# Nanobody substitutions against a stress-response A/B barrel protein

The target is a stress-response A/B barrel domain-containing protein from leotiomyceta.

Target sequence, possibly a single domain: MTVVHVVLFRFLPTTTLAQKSSFLREIKTLRHLPCVKDQRLIVGGPSISEPKDVSQGFEFGLVSFHKDRAGLEEYQGSLEHERVASQYIRPIKENVIRFDFEVPEEDEHLVGVLPMLGALAGKQ

Starting nanobody, numbered sequentially rather than by an antibody scheme: QVQLQESGGGLVQPGGSLRLSCAASGRLFGDYFHSWFRQAPGKEREFVAVASSRSGRIFYADSVQGRFTVSRDDAKNTVYLQMNSLKPEDTAVYYCAIKELLGGGRSKDYWGQGTQVTVSA

This is the structural model for those sequences.
């Protein structure tokens, strides 16, 4: 079953805009890992929730997709992940929340892209 | 439990070389990262290099790429940091670290006590 990996980031109050930009740039490089399903790793922020305190100071969120639990373990144990974490996350991290779940079998069809457009493009 | 001991630090002129050693003792049960960090006075600790026990691949910080090389001696359970073309900006206390992977995104960190590297004319 596909695994969805969700992470919310709360950074130290002293974190600069340059540090946040470097974080965004570098964490997006992880989408190219083979263990990230279909390059689906999305990072967004700041939170648009209102009132702002409902986000409890968490400013950025990541959602990534992995083929299975082993794929997530490979992602989290990869050298590429450790480079990004050690250089661009841990120095500015105040806290993170991680929530990983398996997609229920009946919902797996919601994870994929529409293959019809891809099939039409490839028939040339 | 794992214990790490750095050695090989010292005073060197700009353009010189040093080789740091990190000897590990104790028992690791899973995959791990073996890393080098450094901390200059008044600055935050900075990543230098990391090696994967699983793949043997190594990644370097941009500031040291091409000048520093990590190598391993598995028989001695020792990791080396060869530092060439040293600059005054490389002056710092150098730490080795192991991050043991425990599964489920959990890890356990082990740190050495550090060794001083000073690059000055």
């Amino acid at each position: 079953m596909t695994v969805v990996h969700v992470v919310l980031f709360r950074f130290l109050p002293t974190t600069t805009l340059a540090q946040k930009s470097s974080f965004l740039r570098e964490i997006k490089t992880l989408r190219h890992l083979p263990c990230v399903k279909d390059q689906r790793l999305i990072v967004g922020g700041p939170s648009i929730s209102e009132p702002k305190d409902v986000s409890q100071g968490f400013e950025f969120g990541l959602v990534s997709f992995h083929k299975d639990r082993a794929g997530l373990e490979e992602y989290q144990g990869s050298l590429e992940h450790e480079r990004v974490a050690s250089q661009y996350i841990r120095p500015i991290k105040e806290n993170v929340i991680r929530f990983d779940f398996e997609v229920p079998e009946e919902d797996e069809h919601l994870v994929g892209v529409l293959p019809m457009l891809g099939a039409l493009a490839g028939k040339q | 439990q794992v214990q790490l001991q750095e050695s090989g630090g010292g005073l060197v002129q700009p353009g010189g070389s040093l080789r740091l050693s990190c000897a590990a003792s104790g028992r690791l049960f899973g995959d791990y990262f073996h890393s080098w960090f450094r901390q200059a006075p008044g600055k935050e600790r900075e990543f230098v290099a990391v090696a994967s026990s699983r793949s043997g691949r190594i990644f370097y910080a941009d500031s040291v790429q091409g000048r520093f090389t990590v190598s391993r001696d598995d028989a001695k359970n020792t990791v080396y940091l060869q530092m060439n073309s040293l600059k005054p900006e490389d002056t710092a206390v150098y730490y080795c670290a192991i991050k043991e992977l425990l599964g489920g995104g959990r890890s356990k960190d082990y740190w050495g006590q550090g060794t001083q590297v000073t690059v000055s004319a």

All structures and binding effects here are inferred by computation, not measured.

1. What does F29P do in the nanobody's CDR1? It is predicted to stabilize the complex, and the mutant becomes the current lead. Neither Phe29 nor Pro29 touches the target consistently. Elsewhere, binder Gly105 gains a backbone hydrogen bond to target Gln76, while binder Phe33 and Leu101 lose contact with target Gly77. Proline restricts the backbone, so it may act indirectly through loop shape.

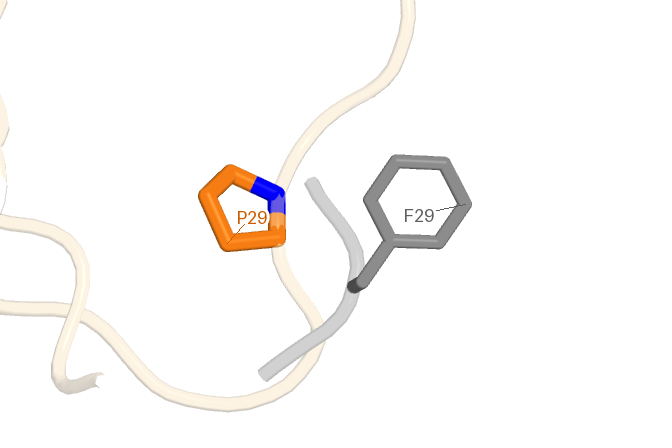
F29P, with the old binder overlaid on the new pose, shows the old side chain in gray and the new in orange; target residues, blue in close-ups, are too distant to appear. Each close-up shows one of several predicted models, with close polar atoms joined by dashes; the description keeps to bonds found in a majority of the models.

2. How does F33N, also in CDR1, fare? The mutant is predicted to bind far more weakly than the current lead. Binder Phe33 rests against target Ser78, Leu79 and Glu82, whereas the asparagine mutant cannot be placed reliably. A small polar amide probably cannot replace the ring's broad nonpolar surface.

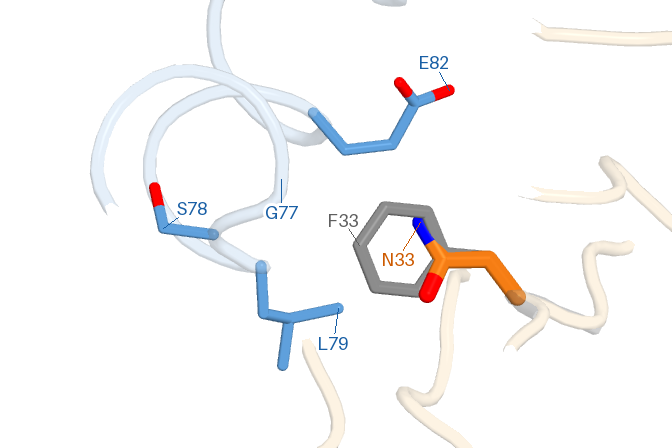
F33N is overlaid on the earlier design's pose, beside target Gly77, Ser78, Leu79 and Glu82.

3. What happens with F59V in CDR2? Predicted binding is essentially unchanged, so Phe59 stays. Its ring lies against target Leu79, Glu80 and Arg83, and valine keeps all but Glu80. Meanwhile, binder framework residues Phe37 and Phe47 reach target Ser86 and Arg83, respectively. A smaller hydrophobic side chain seems adequate, perhaps because the framework compensates.

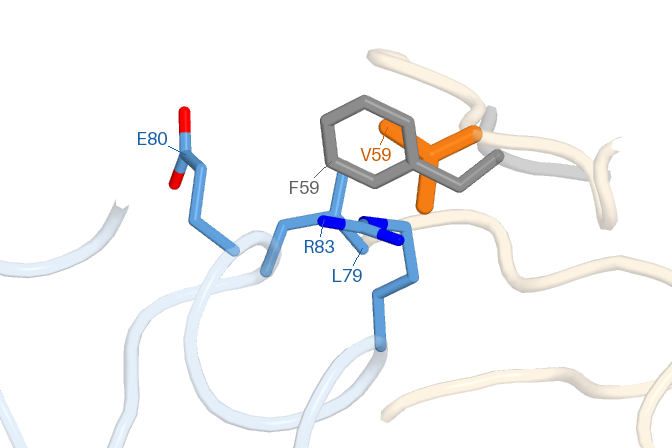
F59V is shown with target Leu79, Glu80 and Arg83.

4. What does the added methyl group of G105A do in CDR3? It is predicted to destabilize the complex severely and is discarded. Binder Gly105 hydrogen-bonds through its backbone to target Gln76; with alanine, no dependable binding arrangement emerges. The loop may need a backbone shape, or a close approach, that glycine allows.

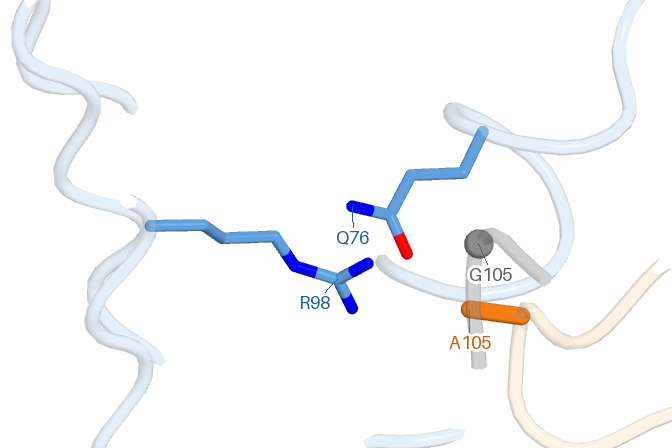
G105A appears beside target Gln76 and Arg98.

5. What follows from A51M+K99R, in CDR2 and CDR3? The pair is predicted to diminish binding sharply, and neither is kept. In the current lead, Ala51 grazes target Leu79, while Lys99 lies against target Glu82, near the like charge of target Arg90. The mutant's placement is uncertain. Arginine retains that charge and both substitutions add bulk, but their effects cannot be separated.

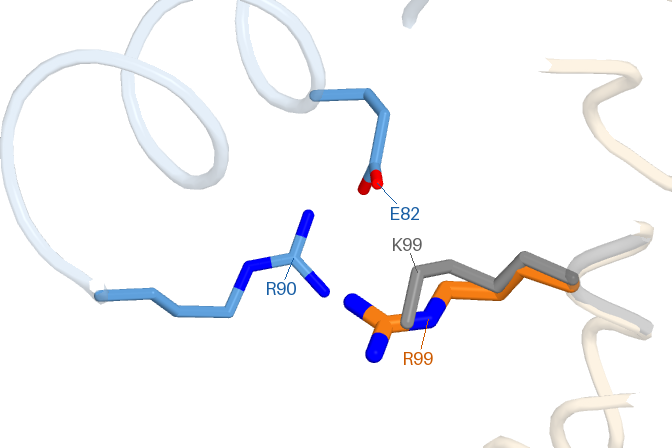
K99R is drawn with target Glu82 and Arg90.

6. And A51H, on its own in CDR2? This mutant is predicted to bind much more weakly, so alanine remains. No reliable complex is modelled, and the marginal contact between binder Ala51 and target Leu79 hardly explains so large a loss. A bigger side chain may crowd the nanobody's own structure and displace neighbors that do face the target.

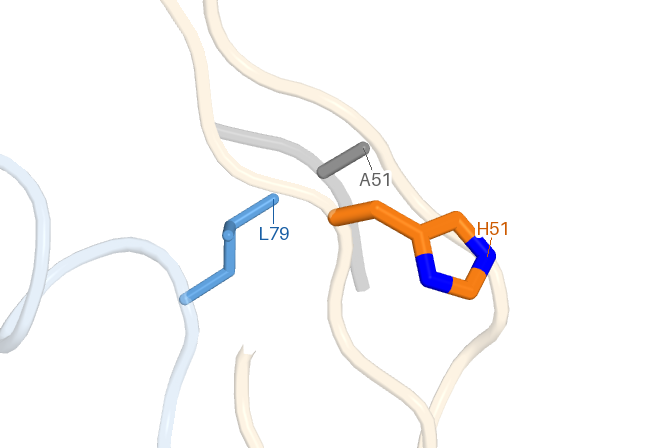
A51H is shown near target Leu79.

7. How does the complex respond to F59D+K99Y, spanning CDR2 and CDR3? The pair is predicted to destabilize it greatly and is dropped. The mutant has no trustworthy orientation on the target. Aspartate would put negative charge where binder Phe59 meets the target's hydrophobic Leu79 and acidic Glu80, while tyrosine removes a positive charge beside target Glu82. Either could be responsible.

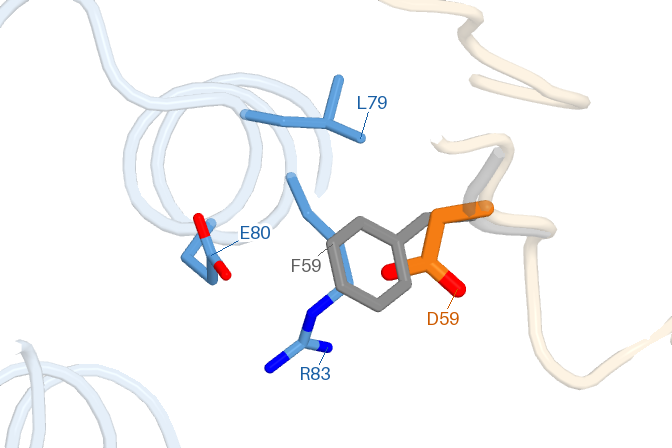
F59D is superimposed on the earlier design's pose, with target Leu79, Glu80 and Arg83.

8. What about A51I+G104L, which adds hydrophobic bulk to CDR2 and CDR3? The mutant is predicted to bind more weakly, and the current lead stands. Binder Ala51 only brushes target Leu79, but the backbone of binder Gly104 hydrogen-bonds to target Glu73 and Arg98. The new contacts are too uncertain to describe, and crowding at either position is plausible.

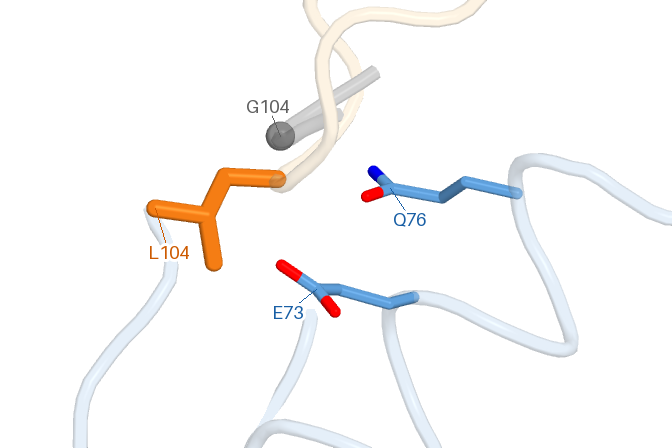
G104L appears with target Glu73 and Gln76.

9. Where does I58K+G104A, in the same loops, leave binding? It is predicted to diminish binding and is not adopted. Binder residue 58 skims target Leu79 before and after. Binder Ala104 keeps the backbone bond to target Glu73 but loses that to Arg98, and binder Gly105 loses its bond to target Gln76. Binder Phe33 and Phe37 pick up target Gly77 and Ser86, respectively, apparently without compensating. This points toward G104A, although no mutant isolates it.

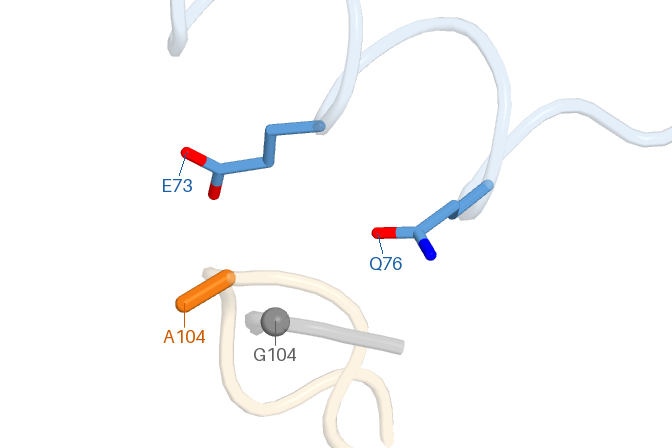
G104A is drawn beside target Glu73 and Gln76.

10. What does G105E bring to CDR3? A large loss: it is predicted to destabilize the complex, so Gly105 stays. With no credible placement, the backbone bond to target Gln76 cannot be confirmed. Because neutral alanine also fares very poorly here, losing glycine is a likelier explanation than gaining charge.

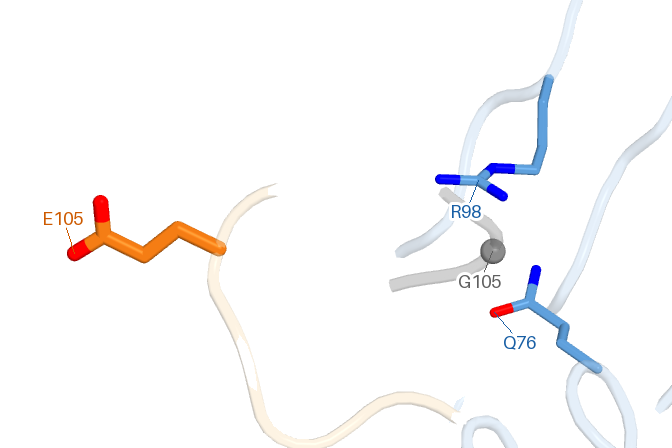
G105E is laid over the earlier design's pose, near target Gln76 and Arg98.

11. What comes of S55D+D109E, in CDR2 and CDR3? Together they are predicted to boost binding, and both enter the current lead. Binder residue 55 has no persistent target contact in either form. Binder Glu109, however, forms a salt bridge with target Arg90 that aspartate does not. Binder Lys99 now forms a salt bridge with target Glu82 and no longer sits close to Arg90, while binder Phe33 and Phe37 gain packing against target Gly77 and Arg90, respectively. Glutamate's longer reach plausibly improves the charge pairing, though neither substitution is tested alone.

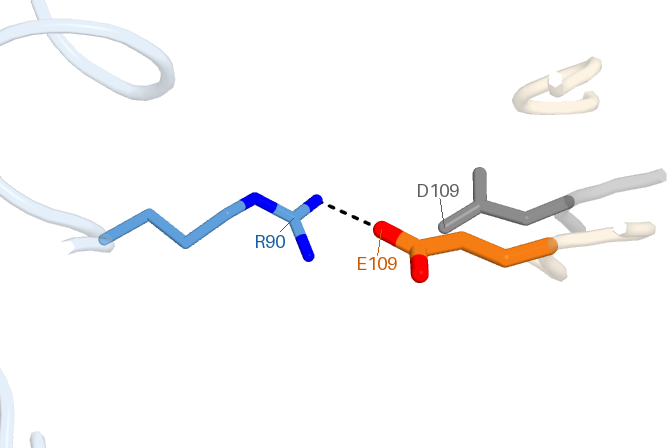
D109E is shown with target Arg90.

12. How does F33L+R57H, in CDR1 and CDR2, compare? It is predicted to bind far more weakly and is set aside. In the current lead, Phe33 covers target Gly77, Ser78, Leu79 and Glu82, and binder Arg57 touches target Leu79 and forms a salt bridge with Glu80. The mutant cannot be positioned with confidence. Leucine lacks the flat ring, and histidine is shorter than arginine and mostly uncharged, so either may contribute.

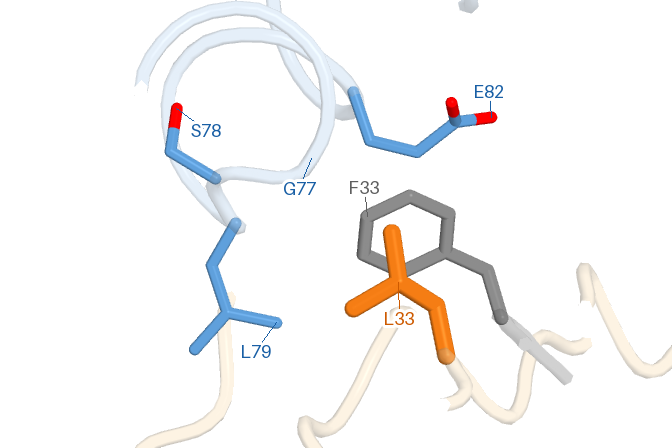
F33L appears among target Gly77, Ser78, Leu79 and Glu82.

13. What is the effect of D31L in CDR1? Predicted binding stays about level, and Asp31 is retained. Neither side chain engages the target steadily, which may explain why exchanging an acid for a hydrophobic group matters so little. Binder Val50 gains contact with target Arg83, without evident benefit.

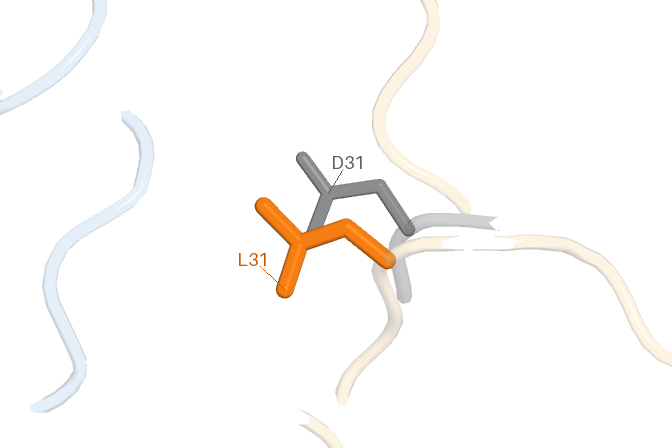
D31L is shown with no target residue near enough to draw.

14. What happens when G56P puts a proline in CDR2? The mutant is predicted to bind more tightly and becomes the current lead. Neither Gly56 nor Pro56 makes a lasting target contact. Binder Phe47 and Val50, though, now press against target Arg83, and binder Asp55 meets target Leu79 as binder Ser52 and Arg57 leave it. Proline may hold the loop in a shape that suits this packing.

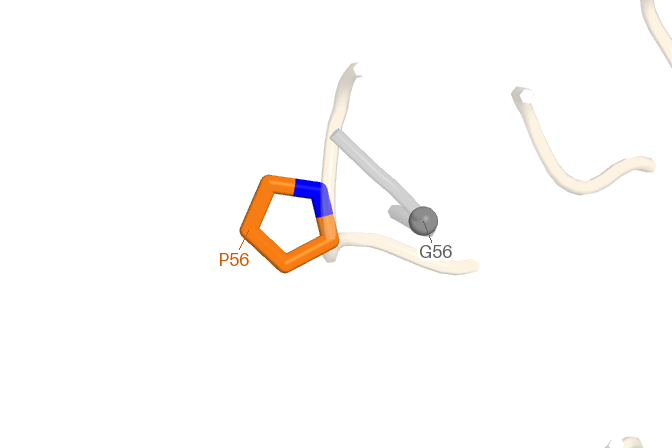
G56P is pictured without target residues, as none lies close enough.

15. What does I58V+E100Q do in CDR2 and CDR3? The predicted stability of the complex is about the same, so neither substitution is carried forward. Valine gives up binder Ile58's faint contact with target Leu79, and binder residue 100 has no consistent target partner either way. Binder Leu101 regains target Gly77, while binder Phe37 and Phe47 lose target Ser86 and Arg83, respectively. These shifts may offset one another.

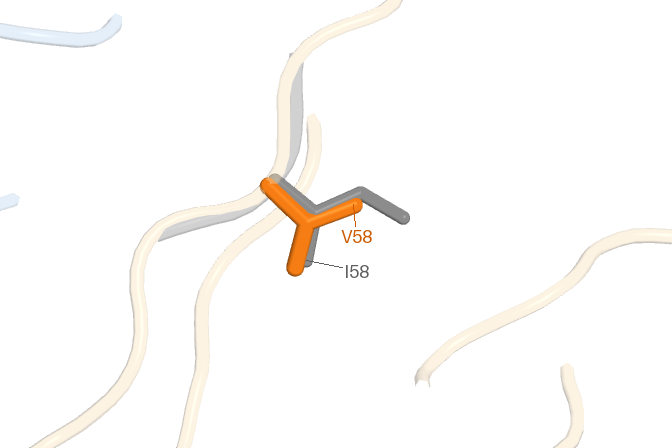
I58V is shown with no target residue within drawing range.

The best design overall carries F29P+S55D+G56P+D109E. Its interface is modelled with confidence, and it is predicted to bind far more tightly than the starting nanobody.

Final sequence: QVQLQESGGGLVQPGGSLRLSCAASGRLPGDYFHSWFRQAPGKEREFVAVASSRDPRIFYADSVQGRFTVSRDDAKNTVYLQMNSLKPEDTAVYYCAIKELLGGGRSKEYWGQGTQVTVSA

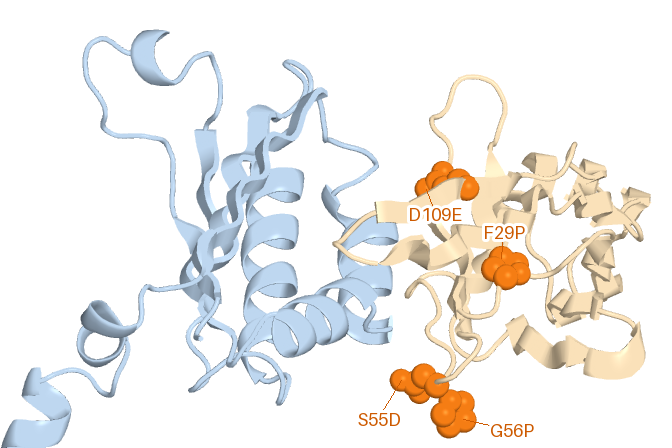
The whole final complex shows the target in pale blue, the binder in pale orange and the side chains that differ from the start as orange spheres.

What, then, does this target want from a binder? The predictions favor hydrophobic cover over its largely helical stretch from Gly77 to Gln87, supplied by binder Phe33, Val50 and Phe59 and framework Phe37 and Phe47. Binder position 33 appears to need its aromatic ring, whereas 59 tolerates valine. Around this patch, they favor long, complementary charged side chains: binder Arg57 for target Glu80, binder Lys99 for target Glu82, and binder Glu109 for target Arg90.

In the binder's loops, the predictions favor proline at 29 and 56, away from direct contact, and glycine at 104, whose backbone bonds to target Glu73 and Arg98. Glycine is also favored at binder position 105, although its bond to target Gln76 is not among the final contacts. They argue against enlarging binder Ala51, giving either glycine a side chain, replacing Phe33, making position 59 acidic or disturbing the salt bridges. The warnings for binder positions 57, 59, 99 and 104 are less certain, because they rest on paired substitutions.